# Side-chain replacements in a nanobody against a DUF1963 domain-containing protein

The starting design was a 126-residue nanobody modelled against a DUF1963 domain-containing protein.

Target: MGASGWEYFVPYQDDLGAALAALRQKVFEAQDYYWDEDEDEDDGDGLRPRPATIDGLWEDERVQEEGTHSILDMHRVLRPGEDPDYGTVQPVQPAEAHRLTGTDRPARAHVQLMEPLAERRWFGRCAVLHDAEGRPQEIWFWGFSGD

Starting nanobody: EVQLVESGGGLVQAGGSLRLFCAASGFSFSRSIMAWLRQAPGKRREWVADIFDEEFINYADSVKDRFTISRDNAKNTVSLQMNSLKPEDTAIYFCARVRRPPGFRREDPDSSYDYWGQGTQVTVSS

The predicted pose of the binder on its target:
């Protein structure tokens, strides 16, 4: 994804919402998100403490303005038929994957063909990726964070 | 200090048009999701429209095809063009900044918006 996006590959499981929740917790615990501690000159002890919880991130004004440049900007996976909204992850459907990749069972090799589906900040995507036998292997979560 | 200041309200005849403006300061406007809400006499505030960018805009069913929300990031303004106005559009119109997750629901003003303007009155006469 480079500087303009984020992405994660996690082991496949049937419940995409549970996969998102687990990934968010892992990223939060690893502190693998943008947090403006004090990037300016030497303030000495001007560091802002990180919140104790994921929900606490969203009480911070800088997070409200900048987001986290990570999966932590996403709060739920859309169910079939739901329209995208702020902070949602829209799964790639098999027909959509087929149009982009030539198969309704994409693999890691097809990632670059689907990457452009994440077009704007605050909207994420996910796709089930398959092994050589066509079985689900991973879930790919990705999003756009640059301007 | 965050400030949102609405203007452009007034009295207009049914079928007429009006354009509201909201001037914003004190936050990163271009990165924010902005909304218009309204409150008719004796009713709760209701969501009217919101905008992130020109490709993601949402409208309440009651105003769809009559109202147009837009923003100008160079001027830090959000606007609401209101056409084909009806008496039931009479309300105080508020500019607000959408609060991101958790707790975003458009119809819930207490949890979904973190800054509000003072409002501008729109009155549509028969």
């Amino acid at each position: 994804m480079g500087a303009s996006g984020w992405e994660y590959f996690v082991p496949y499981q049937d419940d995409l919402g549970a996969a998102l929740a687990a990934l968010r917790q892992k990223v939060f615990e690893a502190q693998d998100y943008y947090w403006d501690e004090d990037e300016d000159e030497d303030d000495g002890d001007g560091l802002r403490p990180r919140p104790a919880t994921i929900d606490g991130l969203w009480e911070d004004e800088r997070v409200q303005e900048e987001g986290t440049h990570s999966i932590l900007d996403m709060h739920r996976v859309l169910r079939p038929g739901e329209d995208p909204d702020y902070g949602t992850v829209q799964p790639v459907q098999p027909a959509e994957a087929h149009r982009l990749t030539g198969t309704d069972r994409p693999a890691r090799a097809h990632v670059q063909l689907m990457e452009p589906l994440a077009e704007r900040r605050w909207f994420g995507r996910c796709a089930v990726l398959h092994d050589a036998e066509g079985r689900p292997q991973e879930i790919w979560f990705w999003g756009f964070s640059g301007d | 200090e965050v400030q949102l200041v609405e203007s452009g309200g007034g009295l207009v005849q049914a079928g007429g048009s009006l354009r509201l403006f909201c001037a914003a300061s004190g936050f990163s406007f271009s990165r924010s999701i902005m909304a218009w809400l309204r409150q008719a006499p004796g009713k709760r505030r209701e969501w009217v429209a919101d905008i992130f960018d020109e490709e993601f805009i949402n409208y309440a069913d009651s105003v769809k095809d009559r109202f147009t929300i837009s923003r100008d990031n160079a001027k830090n303004t959000v606007s609401l063009q209101m056409n084909s106005l009806k008496p039931e559009d009479t309300a105080i119109y508020f500019c607000a900044r959408v609060r991101r997750p958790p707790g975003f629901r458009r119809e819930d003003p207490d949890s979904s918006y973190d800054y509000w303007g003072q409002g501008t009155q729109v009155t549509v006469s028969s």

All structures and binding changes here came from computational prediction, and none was measured. Numbering runs sequentially along each chain.

All three binding loops met the target. In CDR1, Ser28 and Arg31 reached target Glu65 and Glu66. CDR2 gathered around target Tyr86 and Arg120, while CDR3 covered target Trp58, His75 and Trp122 and formed salt bridges to Glu61 and Asp85.

## 1. Serine 28 to threonine

In CDR1, Ser28 rested against target Glu65 and hydrogen-bonded to it through the backbone. Predicted affinity for the threonine candidate was essentially unaltered, so serine stayed. Thr28 also hydrogen-bonded to Glu65, suggesting that either small polar residue could serve.

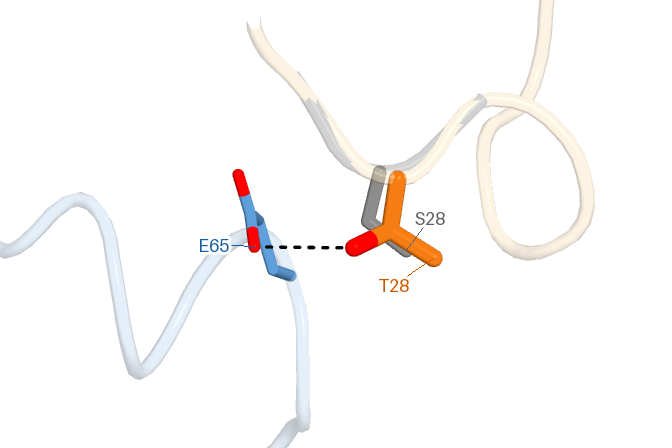
Serine 28 to threonine, with the old side chain gray, the new one orange and target Glu65 blue. Dashes in these pictures mark polar contacts in a single prediction; the text follows the consensus of the predictions, so the two can differ.

## 2. Arginine 31 to glycine

Arg31 of CDR1 formed salt bridges with target Glu66 and Asp147 but lay near the similarly charged Arg121. The glycine candidate was predicted to perform on par with the working design and was not adopted. Gly31 only grazed target Trp122; relief from repulsion may have offset the lost attractions.

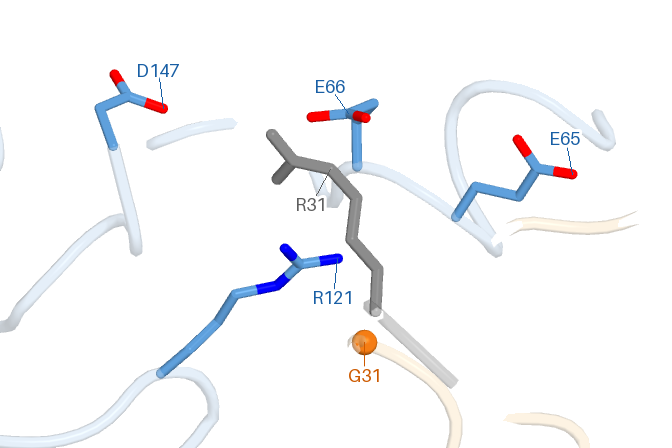
Arginine 31 to glycine, with target Glu65, Glu66, Arg121 and Asp147.

## 3. Arginine 106 to tyrosine

Arg106 of CDR3 paired with target Asp85. Given tyrosine, the model expected diminished binding, and arginine stayed. Tyr106 could not be placed reliably, so loss of the charge pair was only a plausible explanation.

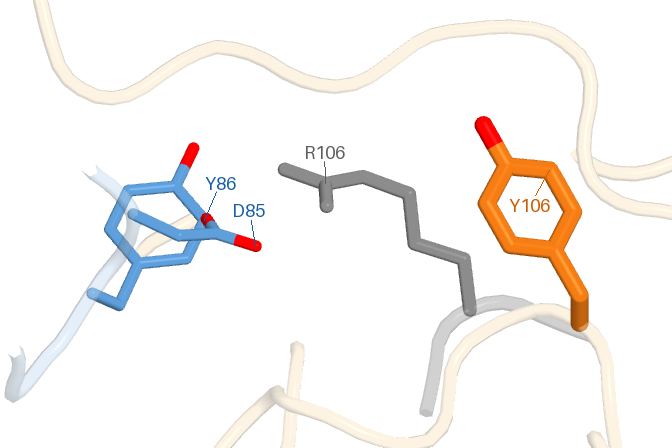
Arginine 106 to tyrosine, overlaid on the earlier design's pose beside target Asp85 and Tyr86.

## 4. Proline 101 to histidine

Pro101 of CDR3 lay against target His75. Histidine was classed as affinity-enhancing in the prediction and entered the working design.

His101 only brushed target Trp58 and His75, while binder Pro102 settled against His75. Binder Glu55 lost its salt bridge to target Arg120, and binder Arg99 its hydrogen bond to the Trp58 backbone. These contacts did not readily explain the gain, though removing proline's backbone constraint may have helped the loop adjust.

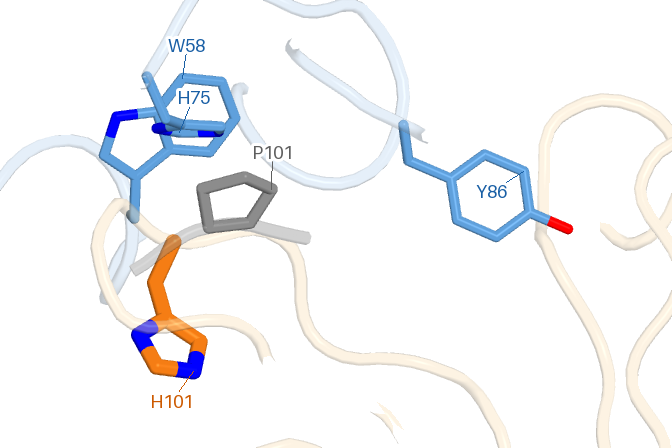
Proline 101 to histidine, with target Trp58, His75 and Tyr86.

## 5. Arginine 100 to asparagine

Arg100 of CDR3 leaned on target Trp58 and Trp122 and hydrogen-bonded with Gln64. Predicted affinity with asparagine was improved, and the replacement was carried forward.

Asn100 kept a backbone hydrogen bond to Gln64 and added a hydrogen bond to target His75. Binder Asp53 and Glu55 regained salt bridges to target Arg120, which lost contact with binder Phe56. A smaller, uncharged residue probably suited these aromatic surroundings better.

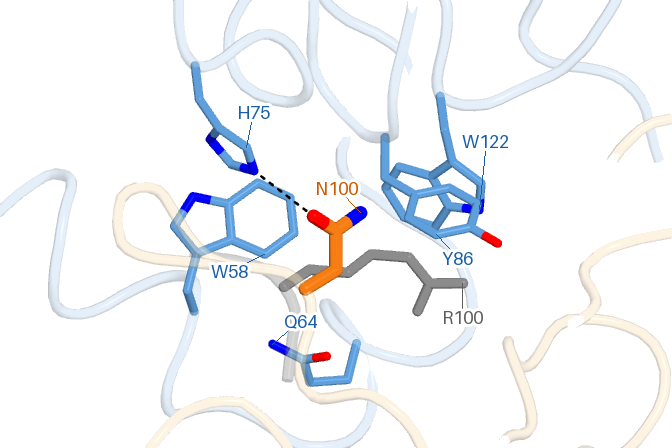
Arginine 100 to asparagine, among target Trp58, Gln64, His75, Tyr86 and Trp122.

## 6. Phenylalanine 104 to threonine

Phe104 of CDR3 sat against target Tyr86. The threonine candidate was predicted to perform worse than the working design and was set aside. Thr104 made no lasting target contact, presumably being too short to replace the ring. Binder Asn100 gained contact with target Trp58, while binder Ser28 no longer rested on Glu65.

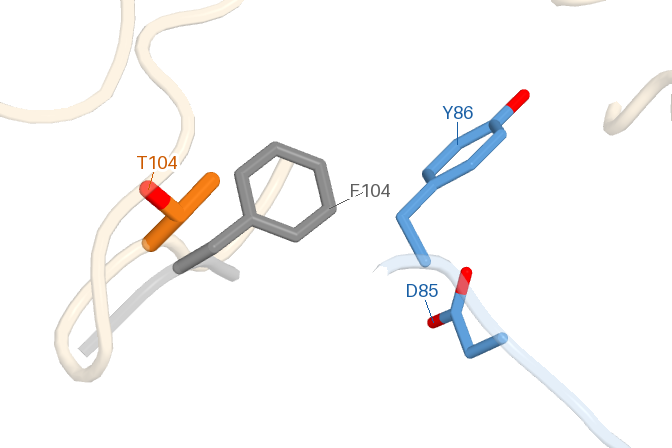
Phenylalanine 104 to threonine, beside target Asp85 and Tyr86.

## 7. Arginine 99 to serine

Arg99 of CDR3 now only skimmed target Trp58, Glu59 and Gln64. Given serine, expected binding was diminished, so arginine remained.

Ser99 just reached Gln64. Binder Phe27 and Arg31 gained contacts, but the losses included the salt bridge from binder Arg97 to target Glu61 and the backbone bond from binder Asn100 to Gln64. A long, positive side chain may have helped position the loop over this acidic stretch.

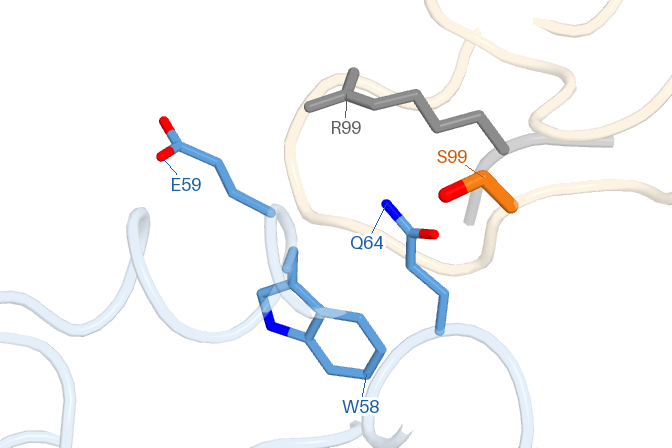
Arginine 99 to serine, with target Trp58, Glu59 and Gln64.

## 8. Phenylalanine 52 to tryptophan

Phe52 of CDR2 touched target Tyr86 and Trp122. The prediction classed tryptophan as affinity-reducing, and it was not kept. Trp52 touched the same partners, but binder Asn100 rearranged its bonding to target Gln64, and binder Ser28 lost its packing against Glu65. The larger ring may have nudged neighbouring loops aside.

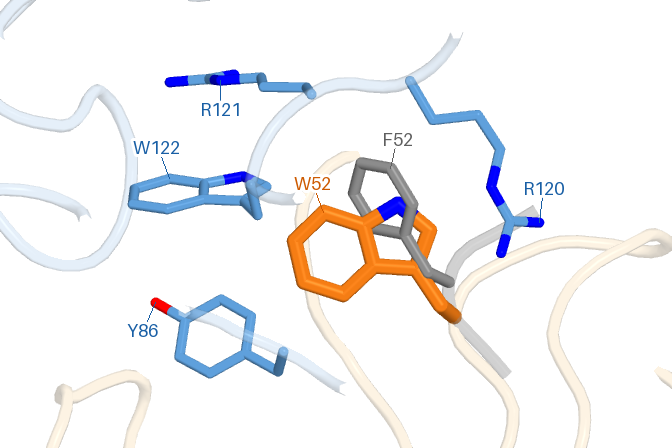
Phenylalanine 52 to tryptophan, with target Tyr86, Arg120, Arg121 and Trp122.

## 9. Phenylalanine 52 to leucine

The same Phe52, against target Tyr86 and Trp122, was next replaced by leucine. Computed affinity improved, and this candidate became the working design. Leu52 retained only the Tyr86 contact. With leucine ahead of phenylalanine and tryptophan behind, the position appeared to prefer less hydrophobic bulk.

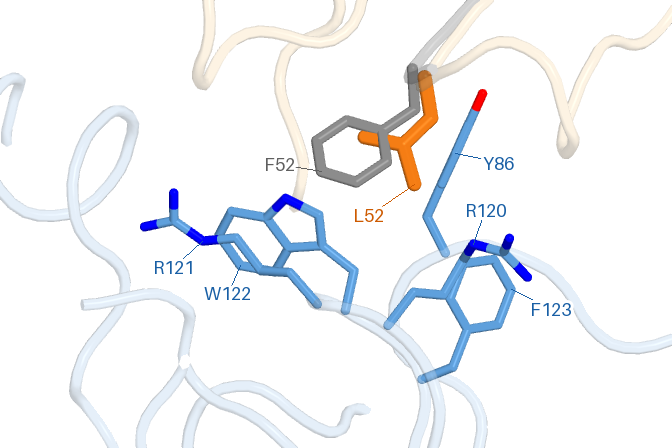
Phenylalanine 52 to leucine, with target Tyr86, Arg120, Arg121, Trp122 and Phe123.

## 10. Asparagine 100 to leucine

Binder Asn100 hydrogen-bonded to target Gln64 and His75 and by now touched Trp122. The leucine candidate was predicted to outperform the working design and took its place.

Leu100 nestled among target Trp58, Tyr86 and Trp122 and preserved the backbone bond to Gln64. The His75 bond disappeared, as did binder Asp50's packing against Tyr86 and binder Glu55's salt bridge to Arg120. Nonpolar contact with these rings probably offered more than either asparagine's amide or arginine's long, charged side chain.

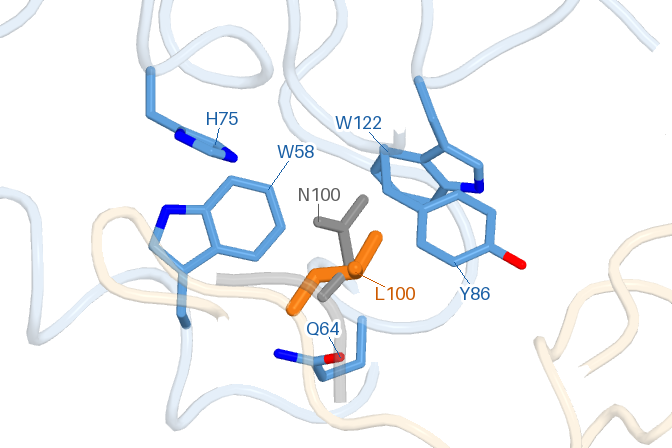
Asparagine 100 to leucine, among target Trp58, Gln64, His75, Tyr86 and Trp122.

## 11. Phenylalanine 56 to tyrosine

Phe56 of CDR2 lay against target Tyr86 and Phe123. Given tyrosine, the model expected about the same binding, so phenylalanine stayed. Tyr56 kept both contacts, touched target Arg120, and hydrogen-bonded to Asp85 and the Pro84 backbone. Those bonds may merely have replaced bonds to water.

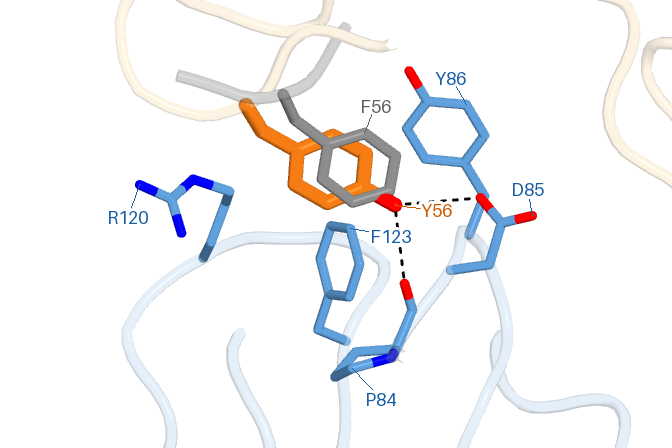
Phenylalanine 56 to tyrosine, with target Pro84, Asp85, Tyr86, Arg120 and Phe123.

## 12. Tyrosine 115 to methionine

Tyr115 of CDR3 rested on target Glu61 and hydrogen-bonded to it. Methionine was predicted to be roughly affinity-neutral and was not adopted. Met115 scarcely reached Glu61, suggesting that the tyrosine's bond contributed little.

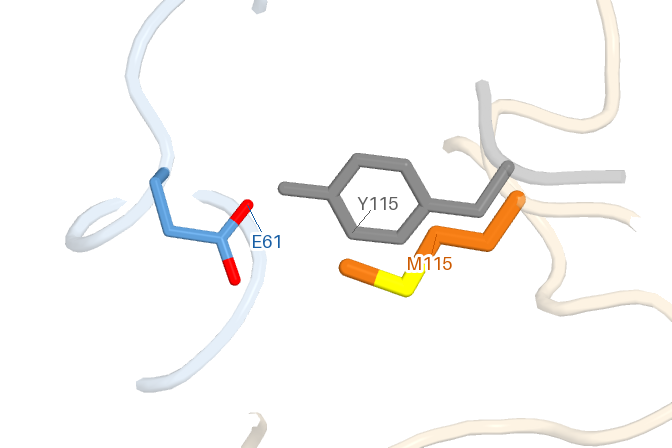
Tyrosine 115 to methionine, beside target Glu61.

## 13. Arginine 97 to tyrosine

Arg97 of CDR3 formed a salt bridge with target Glu61. Predicted affinity with tyrosine was severely compromised, and arginine stayed.

Tyr97 made only glancing contact with target Gln64, and binder Ser28 and Arg31 lost their hold on target Glu65, although CDR2 gained some contacts. The charge pair likely anchored the nanobody along this acidic helical surface.

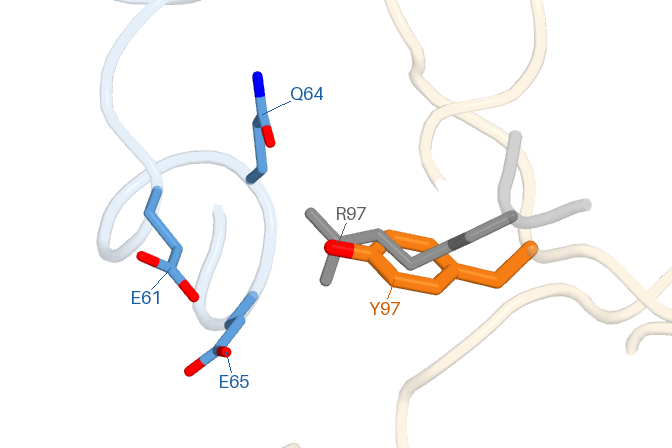
Arginine 97 to tyrosine, with target Glu61, Gln64 and Glu65.

## 14. Arginine 99 to lysine

Binder Arg99 had by this stage formed a salt bridge with target Glu59. The lysine candidate performed on par with the working design in the prediction, and arginine was retained. Lys99 made the same bridge. Taken with the serine result, this suggested that either long, positive side chain would do.

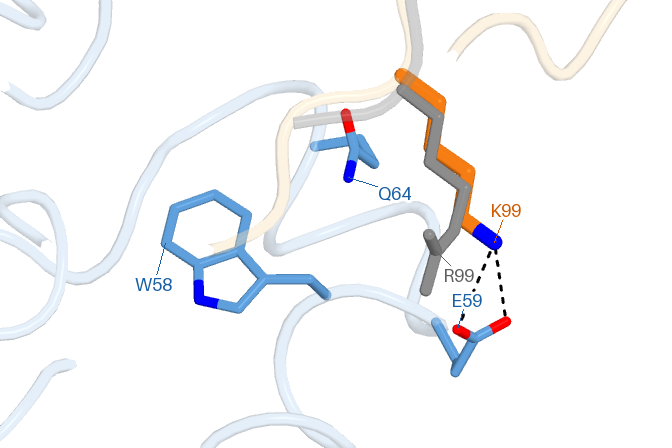
Arginine 99 to lysine, with target Trp58, Glu59 and Gln64.

## 15. Aspartate 50 to leucine

Asp50 of CDR2 hydrogen-bonded to target Tyr86. Given leucine, the model expected greatly diminished binding, so aspartate remained. Leu50 touched Tyr86 but could not accept a hydrogen bond through its side chain, probably leaving the tyrosine's hydroxyl without a partner. Binder Arg105 also came near the like-charged target Arg76.

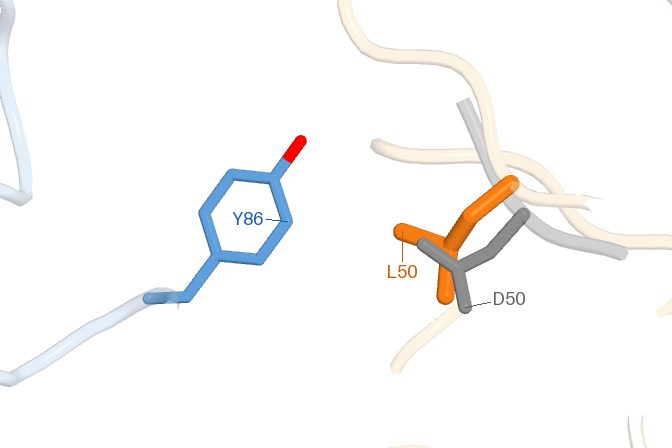
Aspartate 50 to leucine, beside target Tyr86.

## The final design and what the target wants

The best design was candidate 10, with predicted binding far better than the start and a confidently modelled interface. It carried phenylalanine 52 to leucine, arginine 100 to leucine (by way of asparagine) and proline 101 to histidine.

Final nanobody: EVQLVESGGGLVQAGGSLRLFCAASGFSFSRSIMAWLRQAPGKRREWVADILDEEFINYADSVKDRFTISRDNAKNTVSLQMNSLKPEDTAIYFCARVRLHPGFRREDPDSSYDYWGQGTQVTVSS

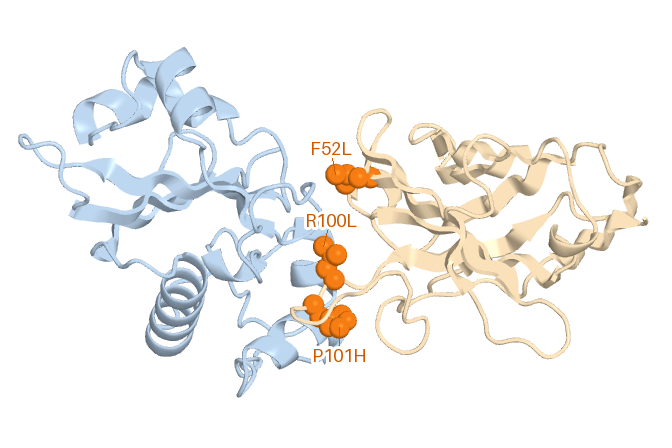
The final complex, with the target pale blue, the binder pale orange and side chains that differ from the start as orange spheres.

The predictions favored surrounding target Tyr86 with a hydrogen-bond acceptor at binder position 50, a modest hydrophobic residue at 52 and an aromatic ring at 104. They preferred leucine at 100, among target Trp58, Tyr86 and Trp122, and histidine over proline at 101. They also favored positive charges facing the target's acids: arginine at 97 for Glu61, arginine or lysine at 99 for Glu59 and, with less structural certainty, arginine at 106 for Asp85.

Binder positions 28, 31, 56 and 115 each tolerated the one replacement tried. The predictions argued against extra bulk at 52, short polar residues at 99 or 104 and, most strongly, giving up the Asp50 hydrogen bond or the Arg97 salt bridge.